Q: What is the target, and where does the binder sit on it? These are the starting sequences.

Target: MDKGNIDVPDAADLDAAARRYCASEGWSLPDGSYPVRPADLHGAEDLRRAIHAVGRGRRDPHDTIRRHVEERAGALGLTAEIPSDWNADGSLS

Binder: MSREELRAVLREALRLLYEREAERRERETGEPPPGYFSPYSPIFILFVRVLEGDLEAMEEFAREAERYAGGNERLRELVRRIRARLAAERA

Backbone model:
């Protein structure tokens, strides 16, 4: 085992069926990207990964991605994890 | 067991497997369970395939769940129920 590696996974590790399932549950965007599963499937880890993965662009699709991540944080009760410069509409301050 | 019950059984087994994976990670790395790492384990992929009706995935799910069950009696019971459903599907 490579002890020096820390995985910061994204949707790339899921197969197409798993991505579709996450999208059907509303855990990811419709294309399966940025999955944030429920707490009992390690959703807190998914959330932190999604926050770290979102680009700093100031227009769509980045605004849409940030809104999704904020919604998932709300569902998990983890809104304190959201960076303070992310506005509720997904824009950056 | 109905399809709705099967889904609930699989979902609970998945939760318990994730819990055991977190415990294993903590033992192996010394890190507390989650806040940073989210393993996309093959077991989630199997769970989805079982919901799609894949009986080979159901068999593999049960095998993996049993492999990691250890002394977790609830997980062992869920595996028995999954195997009973699999046997009924193949009869």
């Amino acid at each position: 085992m490579d002890k020096g590696n820390i995985d910061v996974p994204d949707a790339a590790d899921l197969d197409a069926a798993a991505r579709r399932y996450c999208a059907s549950e509303g855990w990811s965007l419709p294309d399966g990207s940025y999955p944030v599963r429920p707490a009992d499937l390690h959703g807190a880890e998914d959330l932190r990964r999604a926050i770290h993965a979102v680009g700093r662009g100031r227009r769509d699709p980045h605004d849409t991605i940030r809104r999704h991540v904020e919604e998932r944080a709300g569902a998990l009760g983890l809104t304190a994890e959201i960076p303070s410069d992310w506005n509720a509409d997904g824009s950056l301050s | 067991m109905s399809r709705e019950e099967l889904r609930a059984v699989l979902r609970e087994a998945l939760r318990l497997l994730y819990e055991r994976e977190a415990e294993r990670r903590e033992r192996e790395t010394g890190e507390p369970p989650p806040g940073y790492f989210s393993p996309y384990s093959p077991i989630f992929i199997l769970f989805v395939r079982v919901l799609e009706g894949d009986l080979e995935a159901m068999e593999e799910f049960a095998r993996e769940a049993e492999r990691y069950a250890g002394g977790n009696e609830r997980l062992r019971e869920l595996v028995r129920r999954i195997r009973a459903r699999l046997a009924a599907e193949r009869a």

A: The target is a SUKH-3 domain containing protein from Streptomyces. Its site combines a nonpolar patch around Ala17, Ala18, Tyr21 and Cys22 with a loop bearing Arg37, Asp40, Leu41 and His42. The 91-residue minibinder lays its second helix on the patch and its first against the loop. All structures and effects described here are computed predictions, plausible but untested by experiment.

Q: What happens with the binder mutations R7Y/P39H/V48I?

A: Arg7 hydrogen-bonds to target Tyr21 and forms a salt bridge with target Glu25. Pro39 grazes target Arg37, and Val48 rests on the target's Ala17, Ala18 and Tyr21. This mutant is expected to reduce affinity sharply, and it has no reliable pose. Losing the salt bridge may contribute, though the mutations cannot be separated.

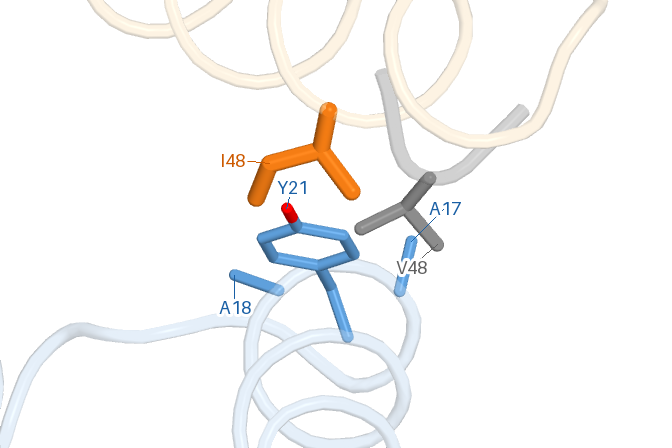
V48I beside target Ala17, Ala18 and Tyr21, with the old side chain gray, the new one orange and target residues blue. Dashes in these pictures mark polar contacts in a single prediction; the text counts only contacts that most of the models share.

Q: What about two tryptophans, Y40W/V48W?

A: Tyr40, in the binder's loop, lies against target Asp13 and Leu14, while Val48 covers the target's alanine pair. The change is expected to reduce affinity greatly. No dependable arrangement emerges, perhaps because an indole ring needs more room than the closely paired helices leave.

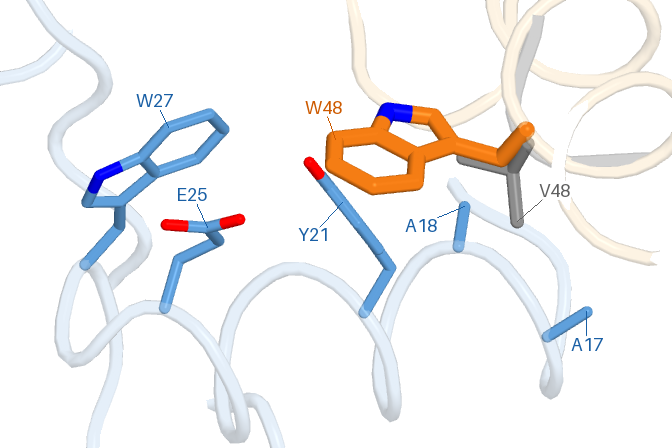
V48W overlaid on the earlier pose, near target Ala17, Ala18, Tyr21 and Trp27.

Q: And S38N/Y40L/L51A?

A: Ser38 skims target Arg37 and Arg49, Tyr40 meets target Asp13 and Leu14, and Leu51 leans from the second helix onto target Tyr21. A large reduction in affinity is expected, with the binder's placement uncertain. Alanine may be too short to cover that tyrosine, but either loop mutation could also matter.

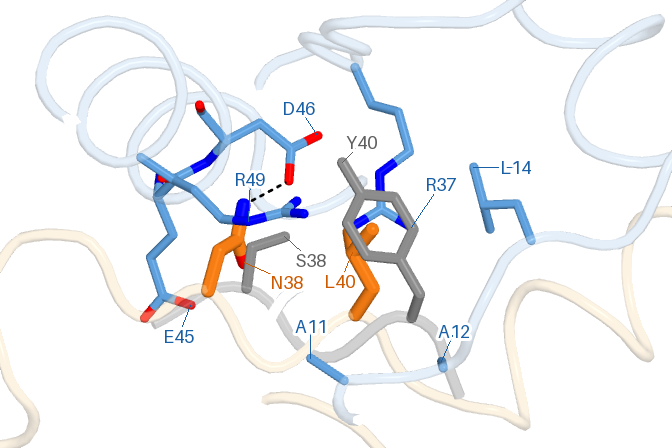
S38N and Y40L with target Leu14, Arg37, Asp46 and Arg49.

Q: How does R7E/G35S fare?

A: Arg7, on the first helix, engages target Tyr21 and Glu25, whereas the loop's Gly35 has no lasting partner. Together the mutations are expected to reduce affinity steeply. There is no trustworthy pose, but placing a negative charge opposite target Glu25 plausibly turns attraction into repulsion.

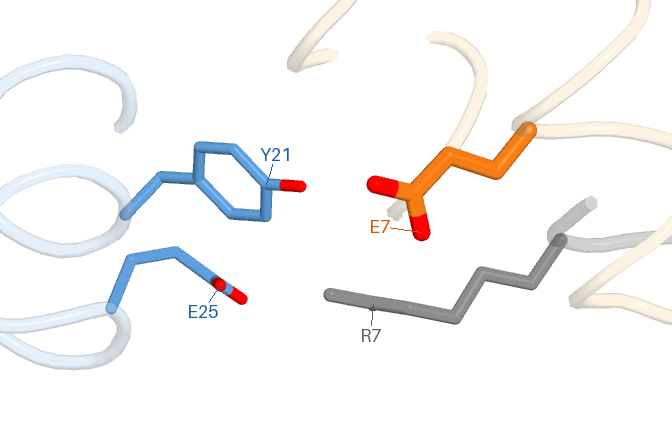
R7E beside target Tyr21 and Glu25.

Q: What does Y18W do alone?

A: Tyr18, also on the first helix, hydrogen-bonds to target Arg37 and sits against target Leu41 and His42. Here tryptophan is expected to reduce affinity markedly, leaving the complex unresolved. It is larger and lacks the hydroxyl, which may make it a poor fit in the starting arrangement.

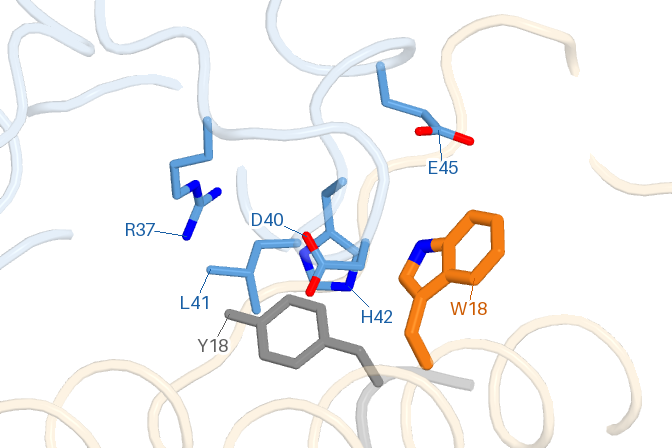
Y18W among target Arg37, Asp40, Leu41 and His42.

Q: And Y36I?

A: Tyr36, in the loop, only brushes target Ile6. The mutation is expected to reduce affinity. Isoleucine finds no consistent partner, and losing so faint a contact does not readily explain the result.

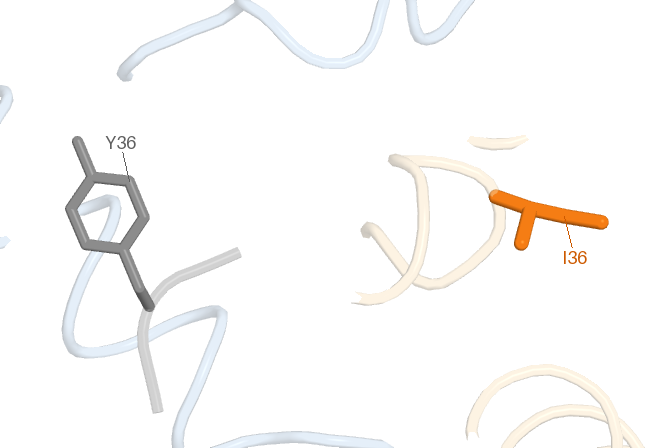
Y36I with the old binder laid onto the new pose and no target residue close enough to draw.

Q: What comes of S38A/L51R?

A: Ser38 lightly touches target Arg37 and Arg49, and Leu51 covers target Tyr21. This pair is expected to reduce affinity severely. No convincing pose is found; a charged group may suit the nonpolar patch poorly, or the loop may miss serine's hydroxyl.

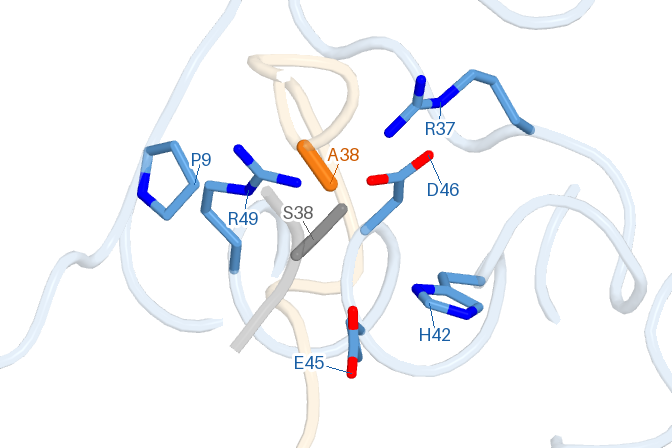
S38A overlaid on the earlier pose, near target Arg37, Asp46 and Arg49.

Q: What about R15E/P39L?

A: Arg15 reaches from the first helix to target Asp40, and Pro39 just meets target Arg37. Affinity is expected to be much reduced, and the binding geometry is unclear. Glutamate could repel that aspartate, while removing proline could loosen the binder's loop.

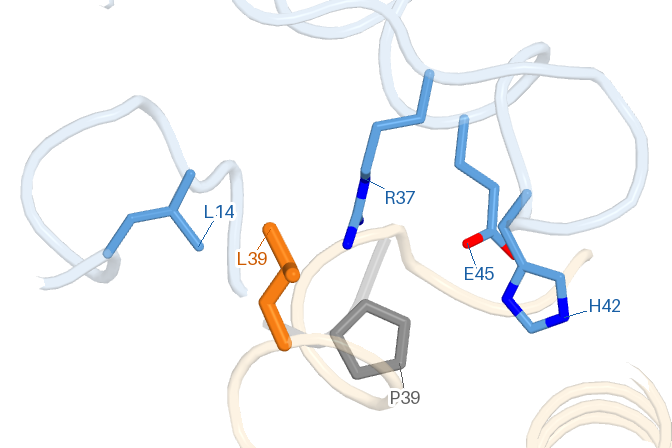
P39L overlaid on the earlier pose, near target Leu14, Arg37 and His42.

Q: How about F37L/V48A?

A: Phe37, in the loop, has no regular target contact, and Val48 sits on target Ala17, Ala18 and Tyr21. This mutant is expected to enhance affinity and replaces the starting design as the current lead. The binder shifts: Leu37 rests against target His42 and makes a backbone hydrogen bond with target Glu45, while Ala48 keeps the alanine pair. A smaller side chain may let the helix settle differently, but neither mutation can take the credit alone.

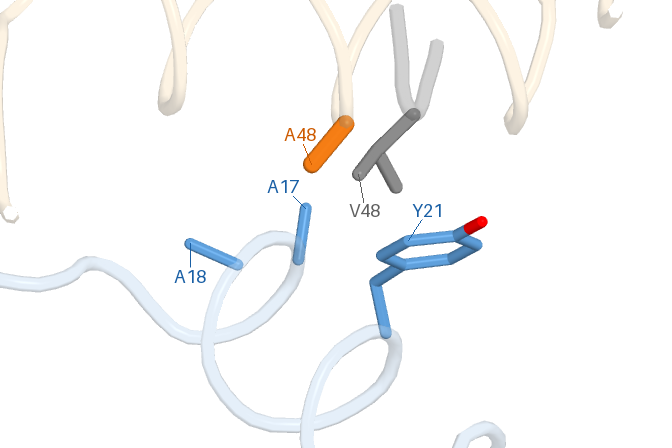
V48A facing target Ala17, Ala18 and Tyr21.

Q: What does F44L do to that lead?

A: Phe44, on the second helix, nestles among the target's Ala18, Tyr21, Cys22, Trp27, Arg37 and Leu41. This single mutation is expected to reduce affinity drastically, with no reliable placement remaining. Leucine is still hydrophobic, so the pocket probably needs the ring's size and flat shape.

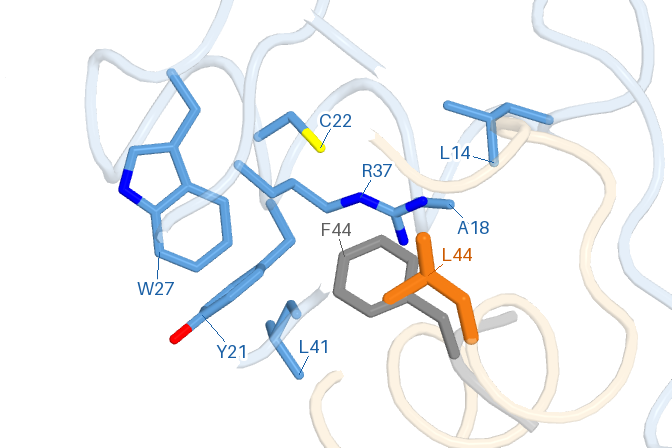
F44L overlaid on the earlier pose, among target Ala18, Cys22, Trp27 and Arg37.

Q: And the loop mutations G35H/Y36R/P39Y?

A: In the current lead, Gly35 grazes target Glu45 and Arg48, Tyr36 brushes the same glutamate, and Pro39 lies against target Arg49. The combination is expected to reduce affinity greatly. Its contacts are too uncertain to read, though replacing both glycine and proline could reshape the loop.

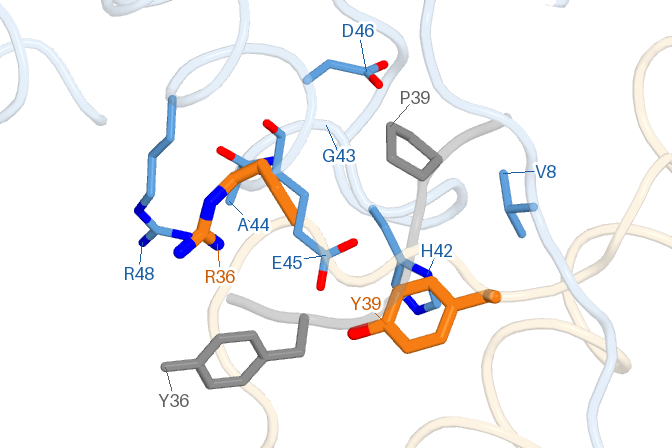
P39Y and Y36R overlaid on the earlier pose, near target His42, Glu45, Asp46 and Arg48.

Q: What happens with I45T?

A: Ile45, on the second helix, makes only glancing contact with target Asp13, Leu14, Asp15 and Ala18. Threonine is expected to enhance affinity, and it is carried forward. The pose moves, bringing Thr45 against target Asp15. A smaller, polar side chain probably suits this acidic edge better.

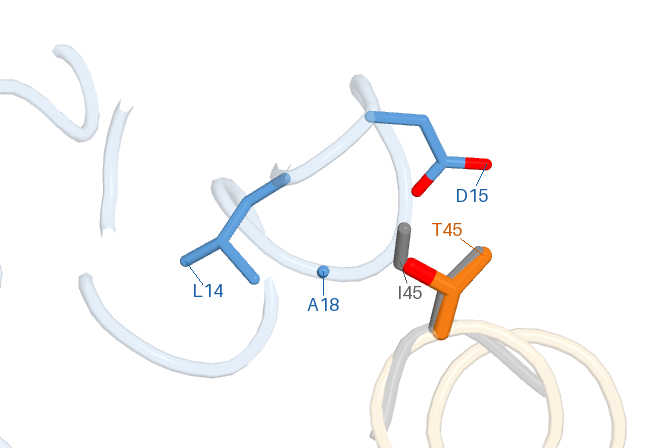
I45T near target Leu14, Asp15 and Ala18, with the old binder laid onto the new pose.

Q: How does G30S/L37S/A48K compare?

A: Neither Gly30 nor, in the current lead, Leu37 holds a steady contact, while Ala48 faces target Ala17 and Ala18. A steep reduction in affinity is expected. The mutant lacks a credible pose, possibly because long, charged lysine fits badly against those small nonpolar residues.

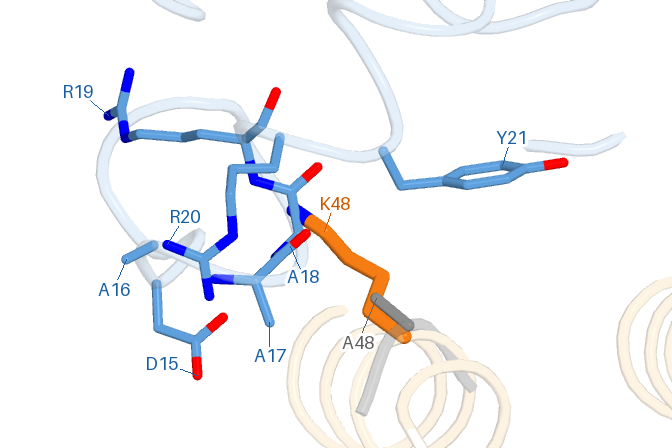
A48K overlaid on the earlier pose, near target Ala17, Ala18, Arg20 and Tyr21.

Q: And R11N/F44M/T45K?

A: Arg11, on the first helix, forms a salt bridge with target Asp40 and touches target Leu41. Phe44 fills its pocket, and Thr45 meets target Asp15. These mutations are expected to reduce affinity heavily, leaving no clear binding mode. Losing the ring is a likely cause, given F44L, and the missing salt bridge may add to it.

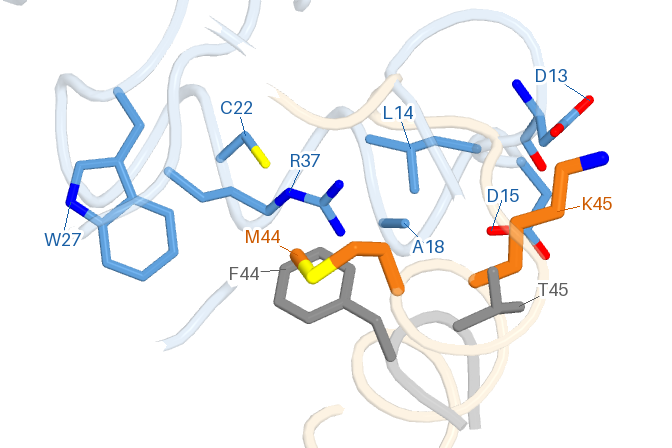
F44M and T45K overlaid on the earlier pose, near target Asp15, Cys22, Trp27 and Arg37.

Q: What about L14E/P33A/A48S?

A: The binder's Leu14, on the first helix, rests on target Leu41; Pro33 in the loop has no stable partner; and Ala48 touches the target's alanine pair. This mutant is expected to reduce affinity sharply. Its placement is doubtful, perhaps because nonpolar contacts on both helices give way to groups that are costly to bury.

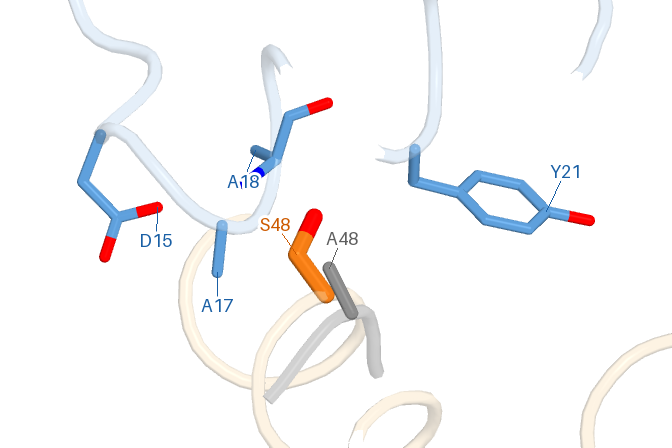
A48S overlaid on the earlier pose, near target Ala17, Ala18 and Tyr21.

Q: What comes of Y18W/E21K/L51M?

A: Tyr18 now lies against target Leu41 and His42 without its original hydrogen bond. Glu21, on the same helix, has no persistent contact, and Leu51 covers target Tyr21. The combination is expected to enhance affinity and becomes the current lead.

In the shifted pose, Trp18 rests on target His42, Met51 keeps target Tyr21, and Lys21 remains unengaged. Arg15 gains a salt bridge with target Asp40, while Tyr36 meets target Glu45 and hydrogen-bonds to target Asp46. In exchange, binder Leu14 leaves target Leu41, and Phe44 loses target Leu14 and Trp27. Since Y18W alone fares badly in the starting design, tryptophan's fit probably depends on the earlier shifts or on its companion mutations.

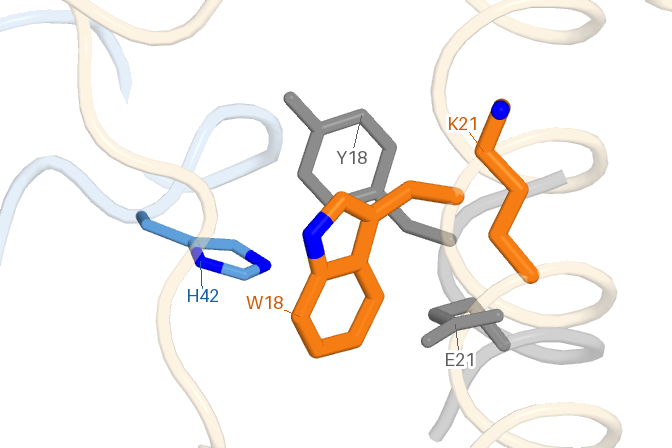
Y18W and E21K with target His42, the old binder laid onto the new pose.

Q: How does P39D/M51R/E52F fare?

A: Pro39 sits against target Pro35 and Arg37, Met51 covers target Tyr21, and neighboring Glu52 forms a salt bridge with target Arg20. Affinity is expected to be greatly reduced, with no dependable pose. Phenylalanine cannot keep that charge pair, and arginine again appears at position 51 in a losing mutant, but neither effect is isolated.

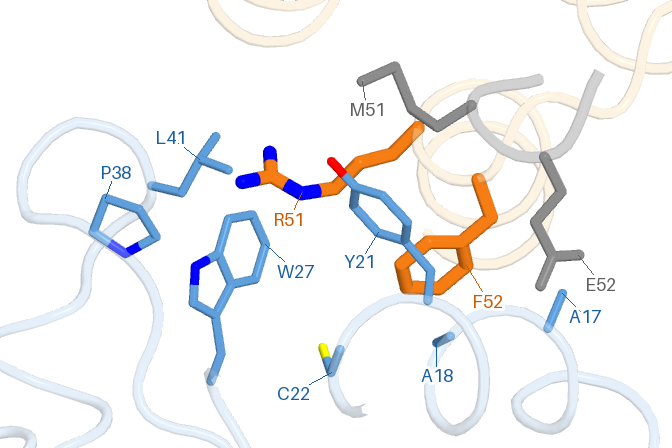
E52F and M51R overlaid on the earlier pose, near target Ala17, Tyr21 and Trp27.

Q: Which design is best overall?

A: The one carrying Y18W/E21K/F37L/I45T/V48A/L51M. Its interface is confidently predicted, and together these mutations are expected to enhance affinity greatly over the start.

Final binder: MSREELRAVLREALRLLWERKAERRERETGEPPPGYLSPYSPIFTLFARVMEGDLEAMEEFAREAERYAGGNERLRELVRRIRARLAAERA

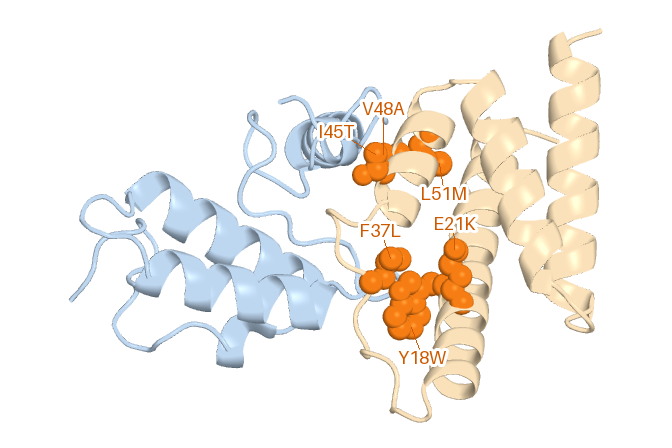
The final complex, with the target pale blue, the binder pale orange and side chains that differ from the start as orange spheres.

Q: What does this target want from a binder?

A: On the second helix, the predictions favor aromatic Phe44 against target Ala18, Cys22 and Arg37, and small, polar Thr45, which in the final model touches target Asp15 and hydrogen-bonds to the backbone of target Leu14. Single mutations support both. Less directly, they favor small, nonpolar Ala48 over the target's alanine pair, with hydrophobic Phe47 and Met51 on target Tyr21.

Around that core, the favored design matches charges: binder Arg7 with target Glu25, binder Arg11 and Arg15 with target Asp40, and binder Glu52 with target Arg20. Its Trp18, Tyr36 and Leu37 gather around target His42, and its Pro39 and Tyr40 meet target Pro35.

The predictions disfavor trading the rings at binder positions 36 and 44 for aliphatic side chains. From combined mutants, they also suggest avoiding bulk or polarity at 48, arginine at 51, and acidic residues facing the target's own acids.